A binder at this site on CutA, a divalent-cation tolerance protein from Alphaproteobacteria, faces a mixed chemical problem. Acidic side chains lie among aromatic rings, nonpolar helix surfaces and exposed backbone, and any polar group that loses its water needs a new partner.

Target sequence: MSDPVELHVACPDADTGLLIARAAVEARLAACGNVLRGVTSVFRWEAAVEEDGEALLVLKTVSSRTAALTRLIRDQHPYDLPAITWHEIAADEATARWLCDETTDPELPQTGTDGQAEPATDVPR

Starting nanobody: QVQLQESGGGLVQPGGSLRLSCAASGFNILLFEMSWVRQAPGEGREWVSDIIGIEGSTFYADSVKGRFTIARDNVKNTLYLLMDSLKSDDTAVYYCARRFYIGRSRSRVGYHWGQGTQVTVSS

The predicted pose of the binder on its target:
Amino acid sequence: MSDPVELHVACPDADTGLLIARAAVEARLAACGNVLRGVTSVFRWEAAVEEDGEALLVLKTVSSRTAALTRLIRDQHPYDLPAITWHEIAADEATARWLCDETTDPELPQTGTDGQAEPATDVPR
Amino acid sequence: QVQLQESGGGLVQPGGSLRLSCAASGFNILLFEMSWVRQAPGEGREWVSDIIGIEGSTFYADSVKGRFTIARDNVKNTLYLLMDSLKSDDTAVYYCARRFYIGRSRSRVGYHWGQGTQVTVSS
Repeated sequence: MSDPVELHVACPDADTGLLIARAAVEARLAACGNVLRGVTSVFRWEAAVEEDGEALLVLKTVSSRTAALTRLIRDQHPYDLPAITWHEIAADEATARWLCDETTDPELPQTGTDGQAEPATDVPR
Repeated sequence: QVQLQESGGGLVQPGGSLRLSCAASGFNILLFEMSWVRQAPGEGREWVSDIIGIEGSTFYADSVKGRFTIARDNVKNTLYLLMDSLKSDDTAVYYCARRFYIGRSRSRVGYHWGQGTQVTVSS
């Protein structure tokens, strides 16, 4: 069962966020992405607490795509251990349908009598 | 899987030219700082050139500035090093490198290396 999901990952800058969002949408692993500029991140790395200016990438997708989306993000992300998180979200029916539609491979133009199927109707192909 | 495959090395006379290629797969080279680094026999690695960002800003070590040109083809996901006016001290193994940040921030850098291609400048 695929539920609407909002996924978050910090990026070193907005250009990185935009390129990852584009790749995710083109691959149909997310329906859309938002890049939030001007994020100040505070975190512990090894023994120190650090601050850094970052961008936040927010992607809308469905639960069935999160594994593949995570893999794409890890492959493209300049950090080798980016923190990728998500949570399920409620969406109105039209939005939920759109999220599912945009994260599913397009159905081939295949009718019941088309393609390689025997012609219950017309011409064998 | 991240892969970098260099090619185009060889034997060339001083003053000659050579073009190195680095085919990248498993990632988009626009998202990473890409570098050429060389290592002469018995020496440490020496940074040669970087290309950074969507705009393709380029940077060169003083030893190669004016003679080498780094370039990339984003459609082929390939990095190039065009080397002109080669000298004997350019003899080295040339590595394509993908620079990445270790951990979750820009605090530390690491490199993913190709296998290297040998360039020999000899009369």

All structures here are computer models of the complex, and all outcomes are predictions, not measurements. Each design is compared with the working design, the best so far. CDR1, CDR2 and CDR3 are the nanobody's binding loops.

## Design 1: Two tyrosines

Problem: What happens when G103Y and R108Y add rings to CDR3?

Solution: Predicted affinity decreases, so the starting design stays. Binder Gly103 hydrogen-bonds through its backbone to target Asp80 and Leu81, and binder Arg108 forms a salt bridge with target Glu46. The variant cannot be placed reliably, so crowding and a lost charge pair are only possible explanations.

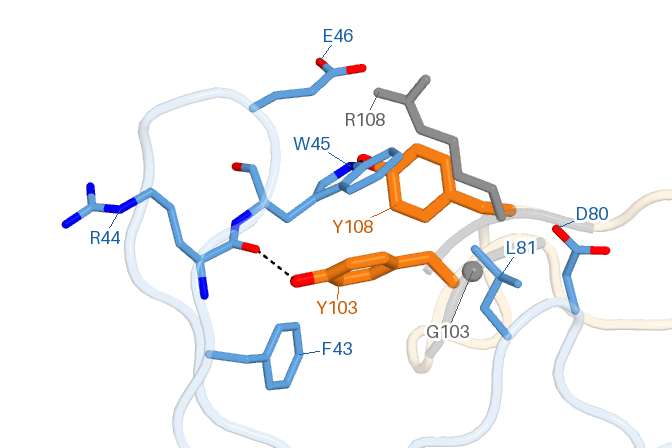
G103Y and R108Y near target Glu46, Asp80 and Leu81, with old side chains gray, new ones orange and target residues blue. Here and below, any dashes link polar atoms that lie close in one sampled model; the text counts only contacts that most of the models share.

## Design 2: A larger ring

Problem: How does F32W in CDR1 fare?

Solution: Predicted binding is essentially unchanged, and Phe32 stays. Either ring rests on target Gln76, His77 and Pro78. The pose shifts, however: CDR3 gains contacts with target Pro12 and Trp45, while CDR1 loses target Thr16, Ile20 and a hydrogen bond to Gln76. These changes may cancel.

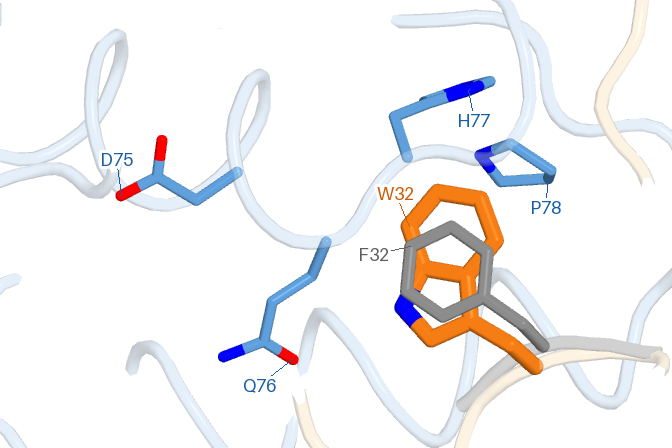
F32W beside target Gln76, His77 and Pro78, with the old binder laid onto the new pose.

## Design 3: Moving a charge

Problem: What follows from I102K and R104F in CDR3?

Solution: The pair is expected to hurt and is dropped. Binder Ile102 only grazes target Trp45 and Asp80, whereas binder Arg104 lies against target Leu81 and hydrogen-bonds to its backbone. A phenylalanine side chain cannot donate such a bond, but without a dependable pose the cause is uncertain.

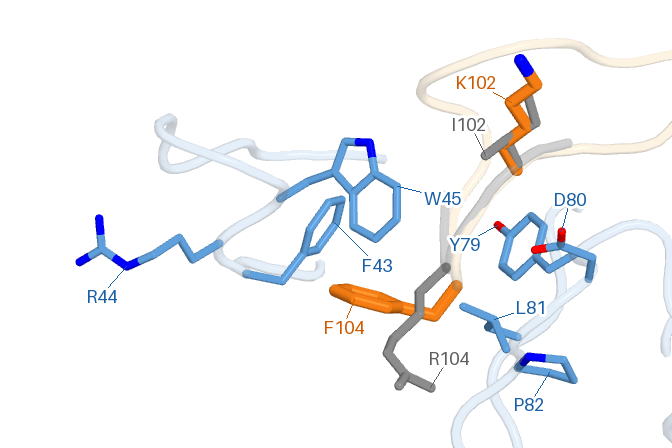
I102K and R104F laid onto the earlier pose, near target Trp45, Asp80 and Leu81.

## Design 4: Branched side chains

Problem: Do L31I in CDR1 and I54V in CDR2 matter?

Solution: Predicted affinity increases, and both enter the working design. Binder residue 31 keeps target Leu19 and Gln76 but trades Thr16 and Ile20 for Pro78. The smaller binder Val54 keeps target Asp15 and releases Leu19. A better nonpolar fit is plausible, though neither substitution can take sole credit.

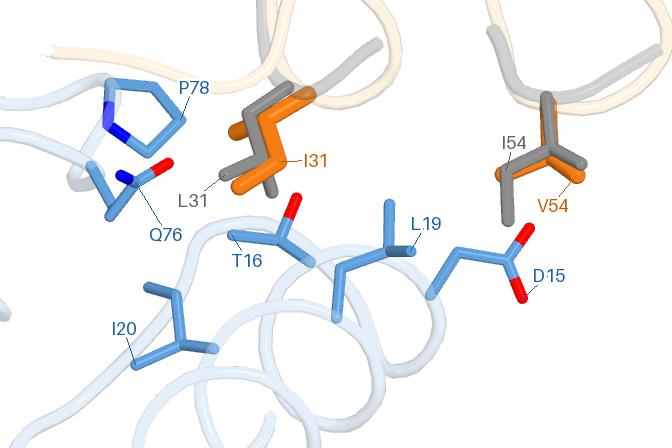
L31I and I54V near target Asp15, Leu19, Gln76 and Pro78.

## Design 5: Valine and lysine

Problem: What does N28V in CDR1 do together with R104K in CDR3?

Solution: Predicted binding is reduced, and neither is kept. Binder Val28 retains the backbone hydrogen bond to target Gln76 and adds packing there. Binder Lys104 preserves the interactions with target Leu81 and reaches Trp45, while binder Arg106 gains a bond to the target's Pro12 backbone. These added contacts do not explain the decline.

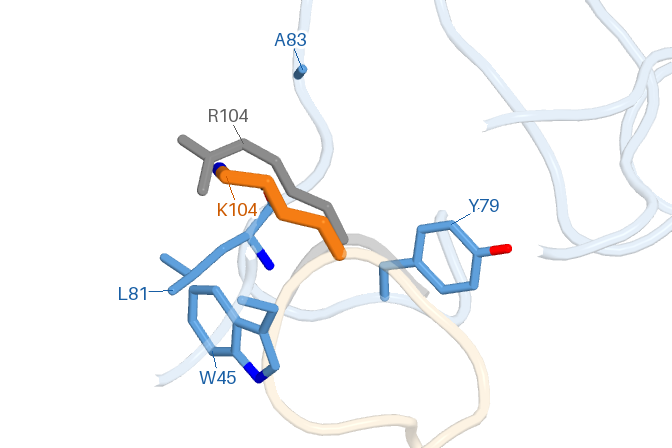
R104K near target Trp45 and Leu81, with the old binder laid onto the new pose.

## Design 6: Exchanging arginines

Problem: How does CDR3 respond to R104Y and R108M?

Solution: The substitutions are predicted to diminish binding, so both arginines stay. Binder Tyr104 leaves target Leu81 for Phe43, Trp45 and the Arg44 backbone. Binder Met108 still touches target Trp45 but cannot pair with Glu46. Removing positive charge may be costly on this acidic surface.

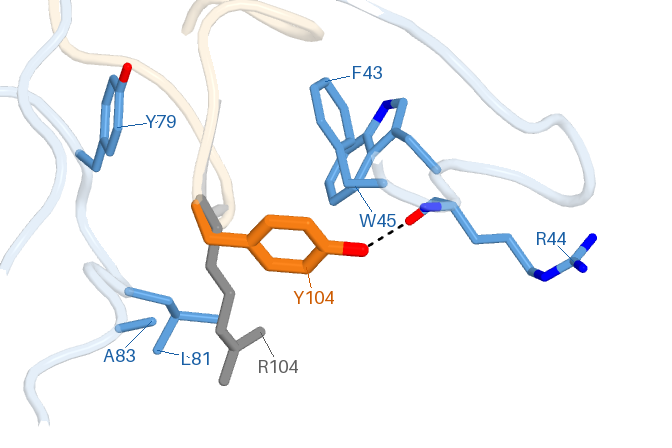
R104Y among target Phe43, Arg44, Trp45 and Leu81.

## Design 7: Valine and proline

Problem: What is the effect of I102V and R106P in CDR3?

Solution: Predicted affinity decreases, and the pair is set aside. Binder Val102 settles against target Trp45, and binder Pro106 meets target Asp52, Glu54 and Tyr79. This packing probably cannot repay the loss of arginine's salt bridge to target Asp52 and hydrogen bond to the Gly53 backbone.

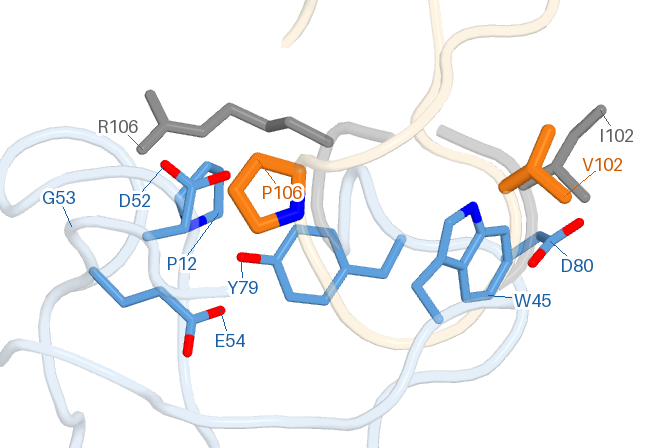
I102V and R106P near target Trp45, Asp52, Gly53 and Tyr79.

## Design 8: Relocating a ring

Problem: Where do Y101L and S107F in CDR3 lead?

Solution: Predicted affinity falls sharply, and the working design stands. Binder Tyr101 lies on target Pro78 and Tyr79 and pairs backbones with Pro78 and Asp80; binder Ser107 hydrogen-bonds to target Glu50. Losing that ring or serine's hydroxyl could unsettle the loop, but the variant has no trustworthy pose to confirm it.

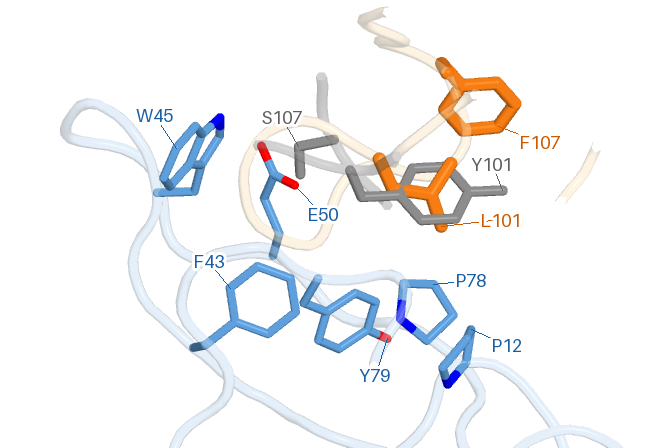
Y101L and S107F laid onto the earlier pose, near target Glu50, Pro78 and Tyr79.

## Design 9: Another cation

Problem: Does R106K in CDR3 make a difference?

Solution: It is predicted to boost binding and is carried forward. Lysine keeps arginine's contacts with target Pro12 and Gly53 and the Asp52 salt bridge, adding a hydrogen bond to the Pro12 backbone and packing against Tyr79. Binder Tyr101 also reaches target Pro12. The slimmer cation may fit this spot more closely.

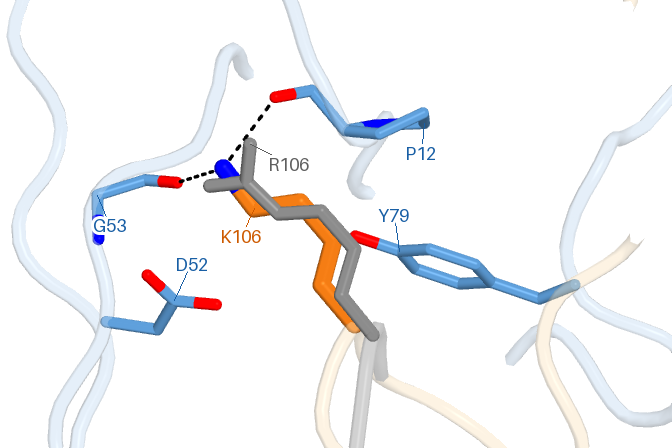
R106K among target Pro12, Asp52, Gly53 and Tyr79.

## Design 10: Acid to amide

Problem: What comes of E55N in CDR2?

Solution: Predicted binding is about the same, so Glu55 remains. This binder glutamate sits near the similarly charged target Asp15, while asparagine makes no lasting contact. Any repulsion is presumably weak, perhaps screened by water.

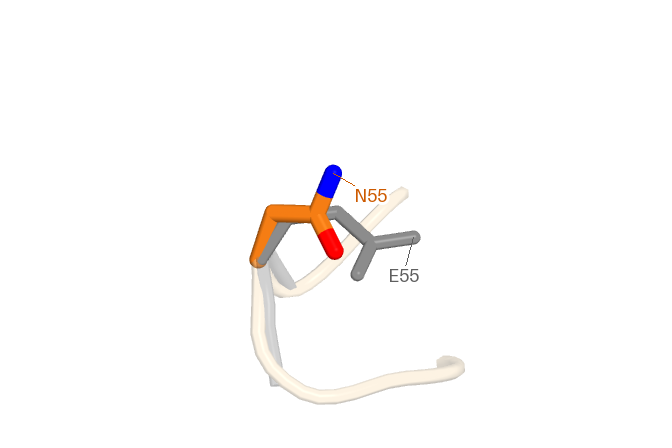
E55N with the old binder laid onto the new pose and no target residue close enough to draw.

## Design 11: Adding positive charge

Problem: How do I52K in CDR2 and S107R in CDR3 fare?

Solution: Predicted binding is improved, and both join the working design. Binder Arg107 replaces serine's hydrogen bond to target Glu50 with a salt bridge, lies against target Phe43 and Trp45, and bonds to the Glu51 backbone. Arginine's flat, charged tip suits rings and acids alike. Binder residue 52 has no stable target contact before or after, so Arg107 seems the likelier contributor, though it is not tested alone.

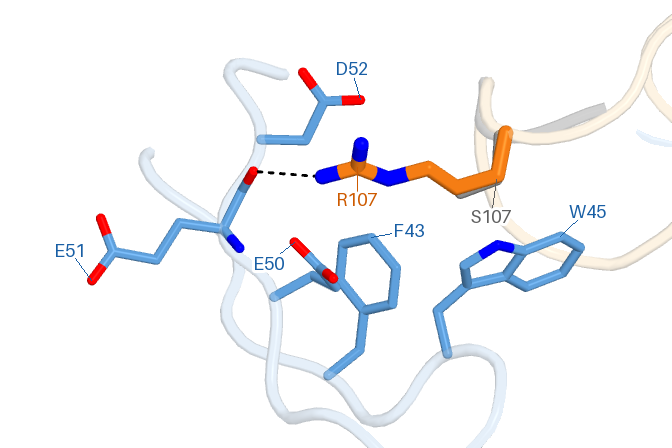
S107R beside target Phe43, Trp45, Glu50 and Glu51.

## Design 12: Revisiting leucine

Problem: What happens with G26K and I31L in CDR1?

Solution: Predicted affinity holds level, and neither is adopted. Binder Lys26 forms a backbone hydrogen bond to target Gln76, which glycine only brushes. Binder Leu31 trades target Pro78 for Thr16. The effects may offset each other, or both may be small.

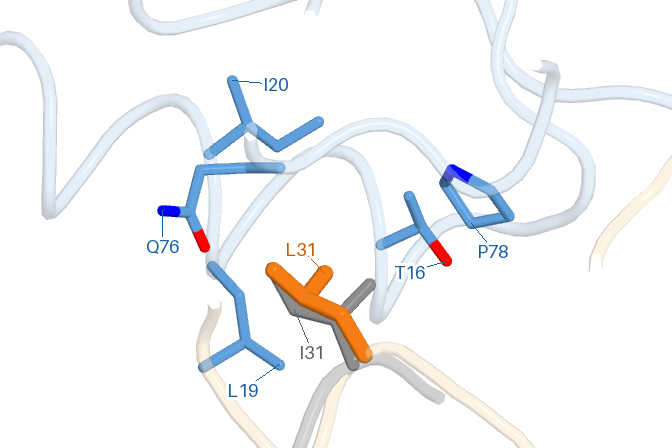
I31L near target Thr16, Leu19, Gln76 and Pro78.

## Design 13: Ring to amide

Problem: What does F32N do in CDR1?

Solution: It is expected to hurt, so phenylalanine stays. The ring covers target Gln76, His77 and Pro78, whereas asparagine hardly reaches them. Binder Asn28 still bonds to target Gln76, but no longer through its own backbone. Since tryptophan is tolerated at binder position 32, a broad packing surface seems to matter.

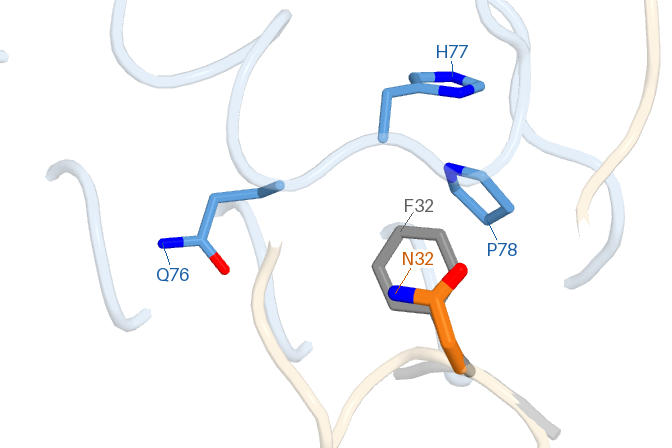
F32N beside target Gln76, His77 and Pro78.

## Design 14: A hydroxyl group

Problem: How does Y101F affect CDR3?

Solution: Predicted binding is effectively unchanged, and Tyr101 is retained. Phenylalanine preserves the packing with target Pro12, Pro78 and Tyr79 and the backbone bonds to Pro78 and Asp80. The hydroxyl therefore appears dispensable.

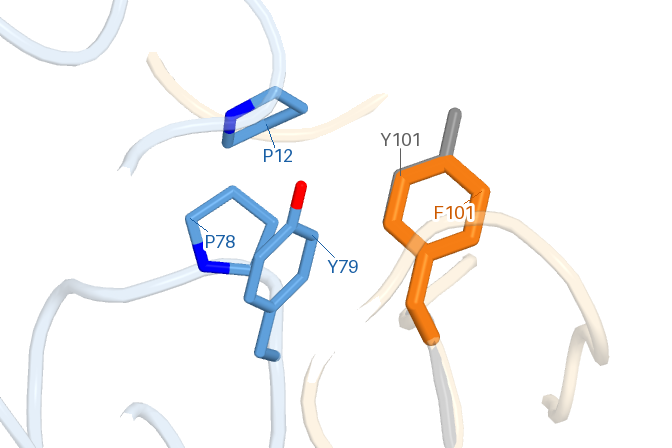
Y101F against target Pro12, Pro78 and Tyr79.

## Design 15: Introducing an acid

Problem: What follows from I31E in CDR1?

Solution: Predicted affinity decreases steeply, and Ile31 stays. Glutamate touches target Leu19 and Gln76 but loses Pro78. Binder Asn28 also loses its backbone bond to target Gln76, and binder Leu30 leaves target Leu19. A carboxylate probably pays heavily for shedding water on this largely nonpolar patch.

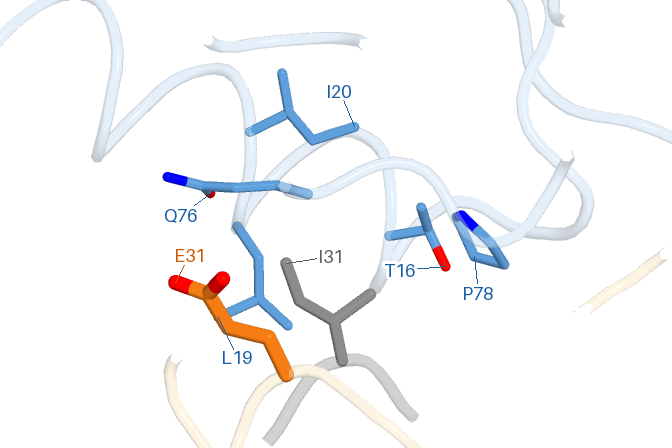
I31E near target Leu19, Gln76 and Pro78.

## Design 16: Swapping cations

Problem: Does CDR3 behave differently with K106R and R108K?

Solution: Predicted affinity is roughly unchanged, and the working design stands. Binder Arg106 keeps the salt bridge to target Asp52 but loses the Pro12 backbone bond. Binder Lys108 keeps target Trp45 but loses Glu46. These losses do not account for the level outcome, which cautions against treating lysine at 106 as essential.

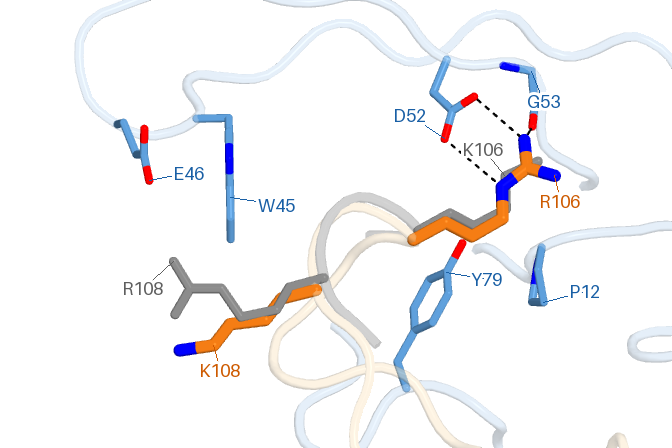
K106R and R108K near target Pro12, Trp45, Glu46 and Asp52.

## Design 17: Larger nonpolar groups

Problem: What is the effect of I31F in CDR1 with G103L in CDR3?

Solution: Predicted binding is greatly reduced, and both are discarded. Binder Phe31 trades target Pro78 for Ile20, and binder Val54 loses target Asp15. Binder Leu103 maintains backbone bonds to target Asp80 and Leu81 and adds packing on Trp45. Extra bulk may strain the fit, but the contacts do not show which substitution is responsible.

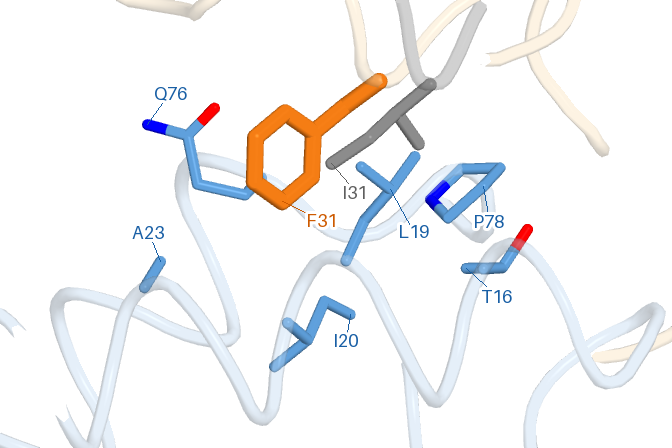
I31F near target Leu19, Ile20, Gln76 and Pro78.

## What the target wants

The best overall is design 11, which carries L31I, I52K, I54V, R106K and S107R. Its predicted binding is far better than the starting nanobody's, and its interface is modelled with confidence.

Final sequence: QVQLQESGGGLVQPGGSLRLSCAASGFNILIFEMSWVRQAPGEGREWVSDIKGVEGSTFYADSVKGRFTIARDNVKNTLYLLMDSLKSDDTAVYYCARRFYIGRSKRRVGYHWGQGTQVTVSS

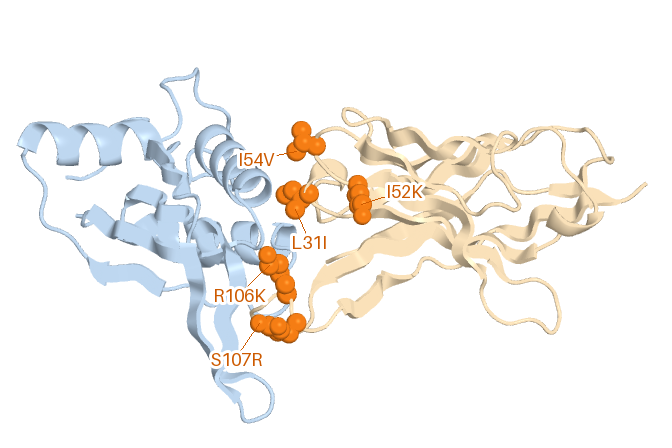
The final complex, with the target pale blue, the binder pale orange and side chains that differ from the start as orange spheres.

In CDR1, the predictions favor a medium-sized aliphatic side chain at position 31, against target Leu19 and Gln76, and an aromatic ring at 32, over target Gln76 to Pro78.

In CDR3, they favor tyrosine or phenylalanine at 101 and glycine at 103, whose backbones pair with the target loop from Pro78 to Leu81. Long cations carry much of the rest: binder Arg104 at the target's Leu81 backbone, Lys106 at target Asp52, and Arg107 at target Glu50 and its neighboring rings. A cation at binder position 108 sits on target Trp45.

The predictions argue against an acid at binder position 31 or a small polar residue at 32. Enlarging Gly103, replacing Arg104, removing the ring at 101 and neutralizing 106 or 108 also look unfavorable, although that evidence comes only from paired substitutions.